Substitutions in a nanobody against an Ilumatobacter putative anti-sigma factor antagonist

The target is a putative anti-sigma factor antagonist from Ilumatobacter.

Target sequence, possibly a single domain of the protein: MREPSGQLDLEIVVRGEIGHPRAELRVAGEFDRLQVGRFDKAATALSEAIEQLTVDLSRTTIIDSAALGSLVRLRHALDRRGCTLRVVVATPFQETVLRVSGLFDFLGVEVGDRP

Starting nanobody, numbered sequentially along the chain: QVQLQESGGGLVQAGGSLTLSCAVSGLTLSDYALGWFRQAPGKEREFVAAIDIALDVTYYTDSVKGRFTISRDNAKNTVFLQMNSLKPEDTAVYYCAALRASRAGGIFNGVNYDYWGQGTQVTVSS

Predicted complex (target, then binder):
């Protein structure tokens, strides 16, 4: 039985030294207007505790304008704290969405291999 | 008032699997994040995994990612840790703990957790 959180899976992995933690927020499924609230809350909680956050979009099937807005808000919040943001994409569709939006360089997007 | 009771520990061969359960009473699960920590003899207690119940967000330490899965059954007020591909390095006492969801920024640090279980031993033989 699925939880009512919708079709987005958010998973966080923590690594790094005590006092210099890094986290990877893995986003799978449909990252859209219905899910940005969950994303924002999870990412904001992490930004207070870590020095680097990687947002891994490599398993997303949808990224809409609300999701992009969420990433922009995250970048600004992390900049205020001196926390580094990395965004990872893997598919041509994901890369195209970030490039067409004009956010590829702003978000520090890296193209990785799909697991 | 608040009680967390772990079960499901035991002795298993390397490569094997175990499921730990944490039965929770005295709190409303959706107000909390539930975490698993472990402590090997002579070592500090370390974070393993957690779930923020209301947000349905899961957290893992890197060493168990892909092998361990945290889940819940809200009707039974129970959280589970499915442990697959167990290694001797996973040998430890595993503790269930609860943290109010409003303070989930501290989810990786055991000092922020308000309630703790008594622990269940997991021993992985080579």
């Amino acid at each position: 039985m699925r939880e009512p959180s919708g079709q987005l899976d958010l998973e966080i992995v923590v690594r790094g030294e005590i006092g210099h933690p890094r986290a990877e927020l893995r986003v799978a499924g449909e990252f859209d207007r219905l899910q940005v609230g969950r994303f924002d809350k999870a990412a904001t909680a992490l930004s207070e505790a870590i020095e680097q956050l990687t947002v891994d979009l490599s398993r997303t099937t949808i990224i809409d304008s609300a999701a992009l807005g969420s990433l922009v808000r995250l970048r600004h919040a992390l900049d205020r704290r001196g926390c580094t943001l990395r965004v990872v994409v893997a598919t041509p569709f994901q890369e195209t969405v970030l490039r067409v939006s004009g956010l590829f360089d702003f978000l520090g997007v890296e193209v990785g291999d799909r697991p | 008032q608040v009680q967390l009771q772990e079960s499901g520990g035991g002795l298993v061969q390397a490569g094997g699997s175990l499921t730990l359960s944490c039965a929770v009473s005295g709190l409303t699960l959706s107000d909390y994040a539930l975490g698993w920590f472990r402590q090997a003899p002579g070592k500090e207690r370390e974070f393993v995994a957690a779930i923020d119940i209301a947000l349905d967000v899961t957290y893992y330490t890197d060493s168990v990612k892909g092998r361990f899965t945290i889940s819940r059954d809200n009707a039974k007020n129970t959280v589970f840790l499915q442990m697959n591909s167990l290694k001797p390095e996973d040998t430890a006492v595993y503790y269930c703990a609860a943290l109010r969801a409003s303070r989930a920024g501290g989810i990786f640090n055991g000092v922020n957790y308000d309630y703790w279980g008594q622990g269940t031993q997991v021993t992985v033989s080579s």

All structures and effects on binding described here are computed predictions, not measurements.

1. The A33L variant's affinity for the target is estimated to be far lower than that of the starting design. Binder A33, in CDR1, has no stable contact with the target, and with leucine there the nanobody cannot be placed on the target reliably. The contacts do not explain the loss. The starting design remains the current lead.

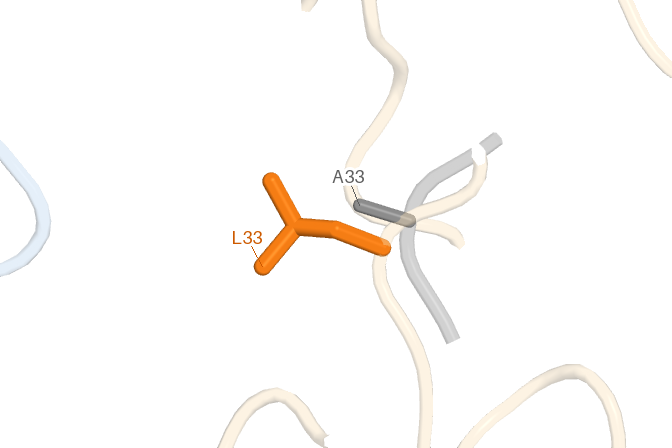
The A33L site, with no target residue near enough to draw; close-ups show the old side chain in gray, the new one in orange and any target residues in blue. In every panel, a dashed line is a polar contact in that particular model; the text goes by what most predictions agree on, which may be fewer bonds.

2. With L55P, interaction with the target is predicted to be strongly disfavoured. In the current lead, CDR2 residue L55 rests against K41 of a target helix and hydrogen-bonds through its backbone to target R38. The variant has no well-defined binding position. Proline restricts the backbone and removes leucine's projecting side chain, and either effect could disturb this contact.

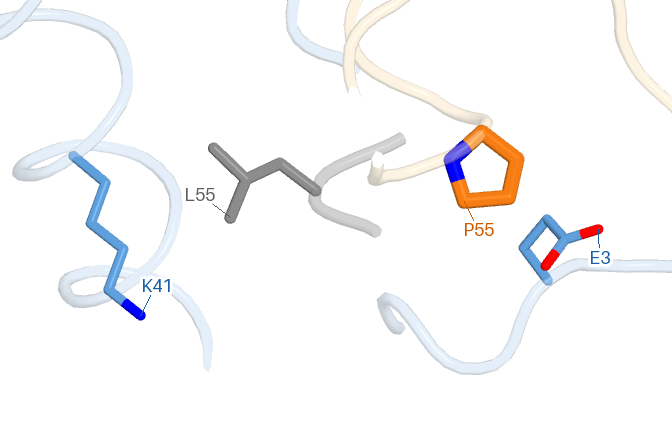
L55P overlaid on the earlier design's pose, with target E3 and K41.

3. Versus the current lead, Y113P is predicted to bind better. Neither tyrosine nor proline at this CDR3 position makes a lasting contact with the target, so any benefit is presumably indirect, perhaps a stiffening of the loop in a useful shape. Y113P is carried forward.

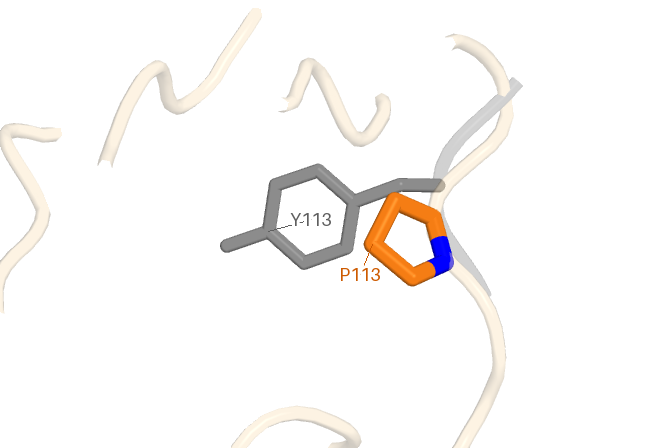
The Y113P site, with no target residue close enough to show.

4. Bearing D56V/T58I, the binder is expected to bind the target much less strongly. In the lead's CDR2, the backbone of D56 hydrogen-bonds to target R38, while T58 pairs backbone to backbone with L10 and I12 of a target strand. The variant yields no dependable complex. Replacing polar side chains with branched hydrophobic ones may alter how this backbone is presented, although the pair does not show which change is responsible.

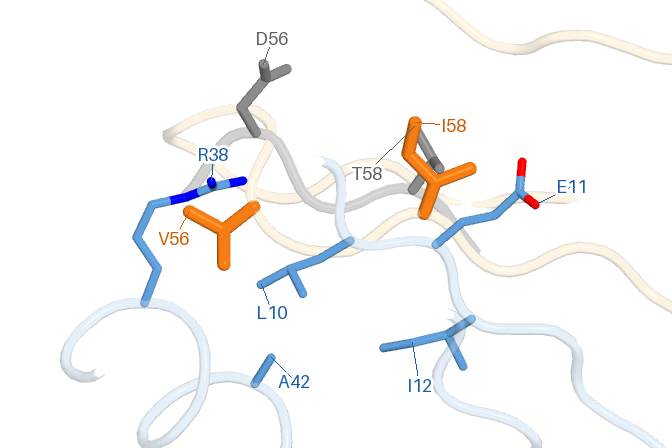
D56V/T58I superimposed on the earlier pose, beside target L10, E11, I12, R38 and A42.

5. The affinity of T58Y/Y59H is estimated to be far below that of the current lead. Binder T58 pairs with the target strand, and its CDR2 neighbour Y59 lies against target I12. After the changes, the binding arrangement is uncertain. A bulky ring at 58 might crowd the paired strands, and the smaller, more polar histidine might cover I12 less well, but these effects cannot be separated.

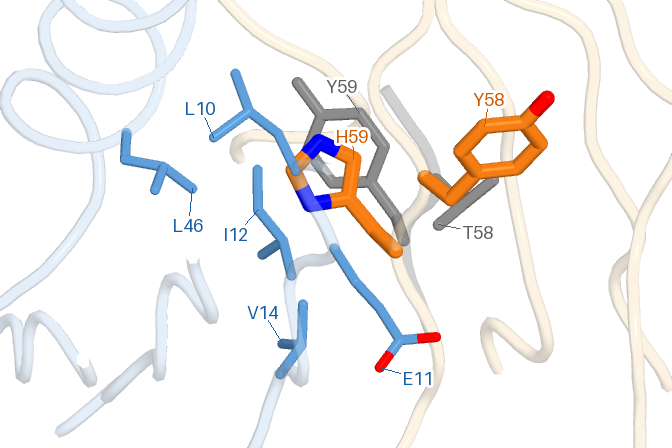
T58Y/Y59H placed on the earlier pose, with target L10, E11, I12, V14 and L46.

6. With L55K/F108Y, the modelled interaction is strongly disfavoured. In the lead, L55 touches target K41, and CDR3 residue F108 sits on a hydrophobic patch formed by target V14, L46, A49 and I50. The variant finds no reliable position. Lysine would bring a positive charge near K41, and tyrosine would bring a hydroxyl into nonpolar surroundings, so either change could be costly.

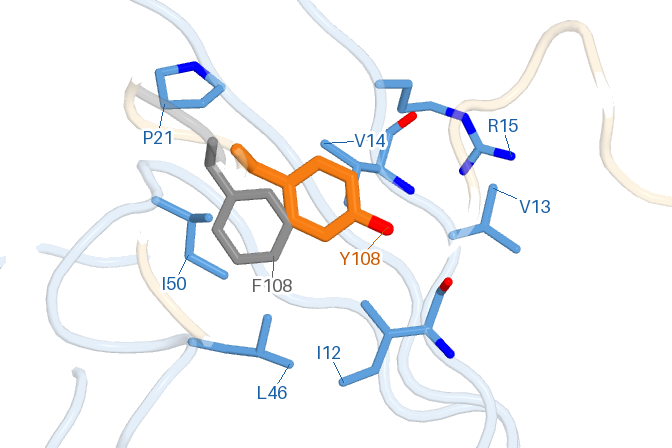
F108Y on the earlier pose, among target residues including V14, P21, L46 and I50.

7. Compared with the current lead, Y59F/F108K is predicted to bind far worse. Binder Y59 normally covers target I12 and F108 covers the hydrophobic patch, but the variant's complex is too uncertain to assign contacts. Y59F keeps the ring, whereas F108K trades a ring for a charged chain. The latter is the likelier cause on chemical grounds, though neither is tested alone.

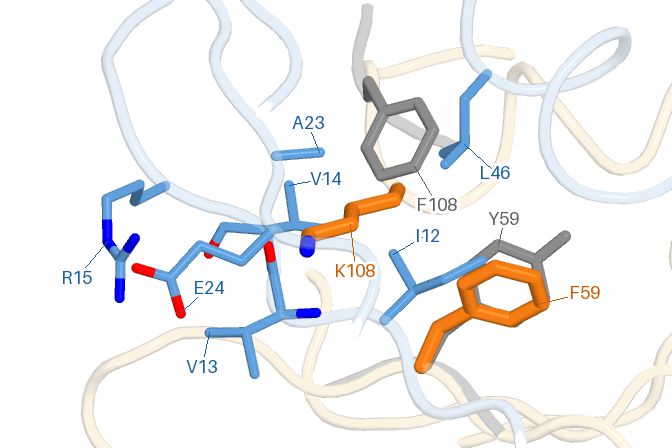
Y59F/F108K overlaid on the earlier pose, with target residues including I12, V14, A23 and L46.

8. Carrying L55A, the binder is expected to hold the target much less strongly. The lead's contacts from L55 to target R38 and K41 give way to a poorly defined complex. Alanine can make the same backbone hydrogen bonds as leucine, which suggests that the side chain itself matters, possibly by covering the hydrocarbon portion of K41.

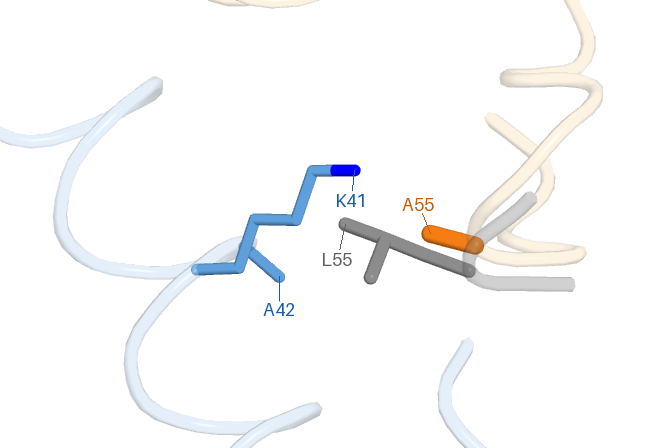
L55A beside target K41 and A42.

9. The L55M variant's affinity is estimated to be far lower than the current lead's. Methionine keeps both the backbone hydrogen bond to target R38 and the packing against K41, so the contacts do not account for the drop. Taken with the earlier changes at 55, the result suggests a need for leucine's branched shape that hydrophobicity alone does not meet.

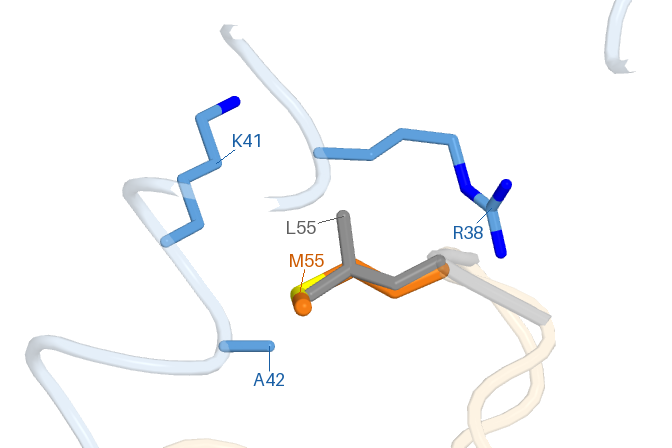
L55M with target R38, K41 and A42.

10. With V57Y, binding is predicted to be heavily disfavoured. CDR2 residue V57 nestles among L10 and I12 of the target strand and A42 of the target helix. With tyrosine, no convincing complex emerges. A space that suits a compact valine is probably too tight for a large aromatic ring.

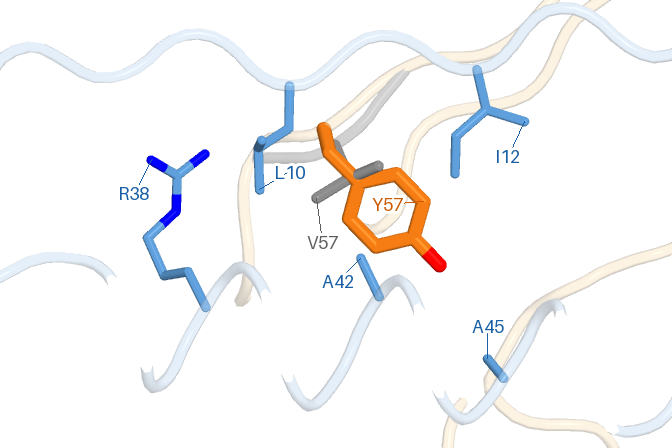
V57Y superimposed on the earlier pose, with target L10, I12, R38, A42 and A45.

11. Versus the current lead, D56K/V57I is computed to bind worse. Binder K56 retains the backbone hydrogen bond to target R38, and I57 still meets target L10, I12 and A42. The unchanged contacts leave the cause open: a positive charge near R38 and an extra carbon in a snug space are both plausible. The lead still carries only Y113P.

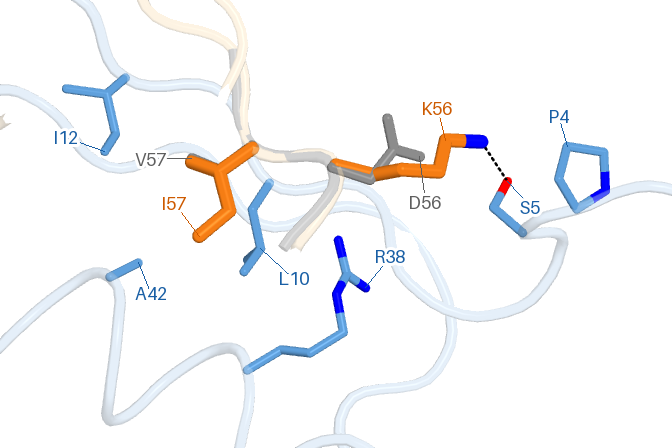
D56K/V57I with target residues including L10, I12, R38 and A42.

12. Bearing I53W, the binder is predicted to bind the target more strongly. Position 53 lies in CDR2, just before the segment that meets the target, but neither isoleucine nor tryptophan makes a persistent contact. The larger ring may support the loop from within the nanobody, though the contacts offer no evidence for this. I53W joins Y113P in the current lead.

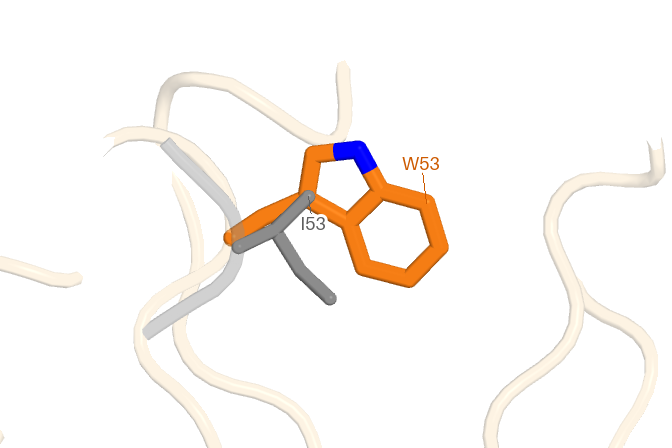
The I53W site, with no target residue within drawing range.

13. The affinity of D56V is estimated to be far lower than that of the current lead. The backbone hydrogen bond to target R38 survives. Elsewhere, binder F108 loses its packing against target P21, and framework residue K65 no longer lies near the like-charged target R15. This variant shows that valine at 56 is enough for a large predicted loss, perhaps because it removes a negative charge near R38 or shifts the loop's preferred shape.

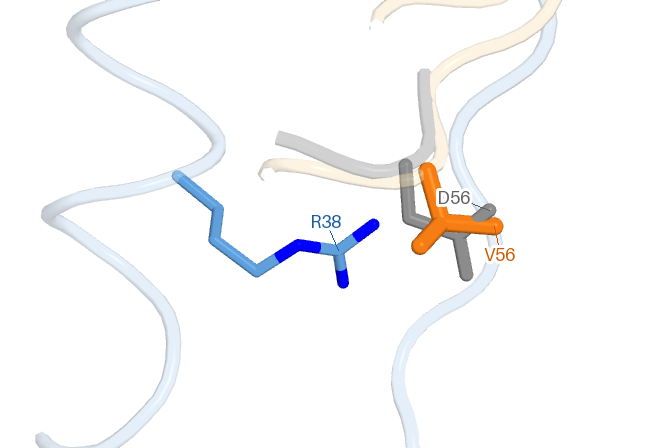
D56V beside target R38.

14. With T58N/F108R, interaction with the target is expected to be disfavoured. Binder N58 keeps the backbone pairing with target I12 but loses that with L10. R108 lies against target V14 and R15 and hydrogen-bonds to the backbone of G16, giving up phenylalanine's contacts with P21, L46 and I50. Binder V57 also loses target A42, while binder K65 gains a salt bridge to target E11. The new polar contacts apparently do not repay the lost packing and pairing.

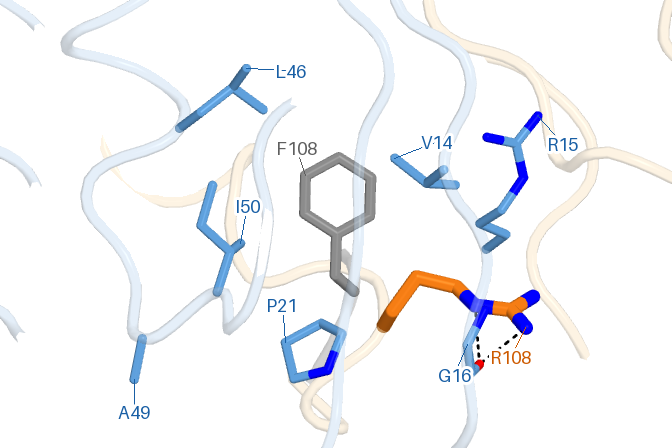
F108R with target V14, R15, G16, P21, L46, A49 and I50.

15. Relative to the current lead, D56P/G106Y is predicted to bind far worse. Binder P56 rests against target R38 and makes a backbone hydrogen bond with target L10, but neither it nor L55 now hydrogen-bonds to R38. In CDR3, where G106 only grazes target A49, tyrosine contacts E48 and A49 and hydrogen-bonds to E48. A plausible reading is that disturbing CDR2 outweighs anything the tyrosine adds.

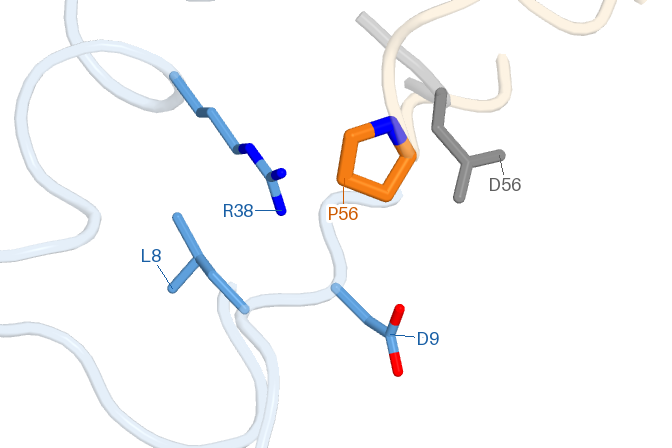
D56P with target L8, D9 and R38.

16. Carrying D56S/N109S, the binder is modelled to bind less strongly. Binder D56 hydrogen-bonds through its backbone to target R38, and CDR3 residue N109 bonds to the backbone of target A49. Both bonds disappear: S56 only brushes target L10 and R38, and S109 target I18 and A49. These losses probably explain the decline, which occurs even though binder K65 again gains a salt bridge with target E11.

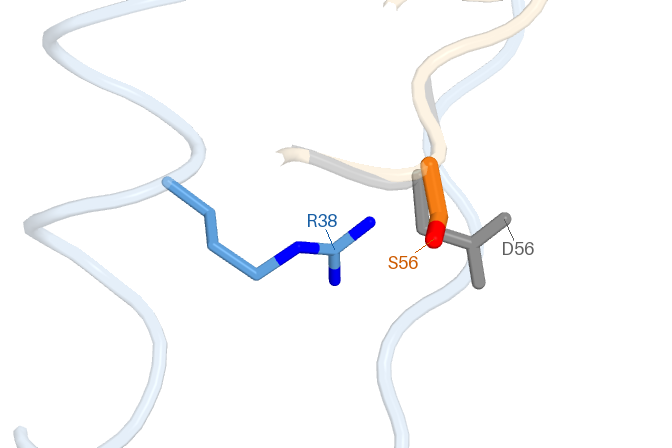
D56S beside target R38.

17. The A33L/G106E variant's affinity is estimated to be higher than that of the current lead. Binder position 33 stays out of regular contact with the target, and E106 gives up glycine's faint touch on target A49, so the contacts do not explain the gain. A33L alone is strongly unfavourable in variant 1, but here it accompanies G106E, I53W and Y113P. Its effect seems to depend on the surrounding sequence, and neither new change can be credited separately. Both are carried forward.

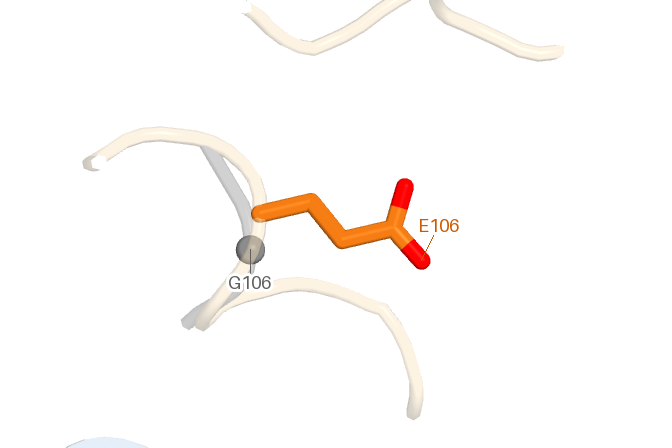
The G106E site, with no target residue near enough to draw.

The best design overall is variant 17, which carries A33L/I53W/G106E/Y113P and is predicted, with a well-defined interface, to bind far better than the starting nanobody.

Final sequence: QVQLQESGGGLVQAGGSLTLSCAVSGLTLSDYLLGWFRQAPGKEREFVAAIDWALDVTYYTDSVKGRFTISRDNAKNTVFLQMNSLKPEDTAVYYCAALRASRAGEIFNGVNPDYWGQGTQVTVSS

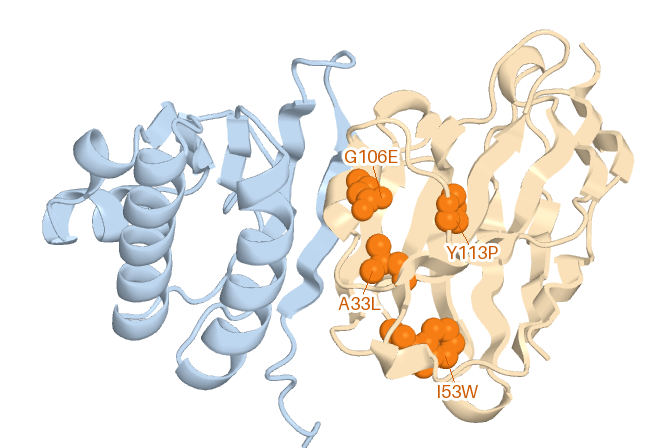
The whole final complex, with the target in pale blue, the binder in pale orange and the side chains of A33L/I53W/G106E/Y113P as orange spheres.

Against this target, the predictions favour a binder that pairs its backbone with the target strand from L10 to V14 and also reaches the neighbouring helix. Binder T58, Y60 and D62 supply the pairing, Y59 covers target I12, and D62 forms a salt bridge with target R15. Toward the helix, the preferred binder residues are leucine at 55 against target K41, aspartate at 56 beside target R38, and a compact valine at 57 among target L10, I12 and A42. At binder 108, a nonpolar aromatic ring suits the target patch around V14, P21, L46 and I50, with binder F47 and I107 also covering V14.

The changes most clearly to be avoided are those tested alone: proline, alanine or methionine at 55, valine at 56 and tyrosine at 57. Replacing T58, or putting a hydroxyl or a positive charge at 108, also appears unfavourable, although that evidence comes only from paired changes. New hydrogen bonds and salt bridges do not rescue variants that disturb the central contacts. The predictions favour keeping those contacts intact and seeking gains at loop positions with little or no direct contact, judging each change in the sequence that will carry it.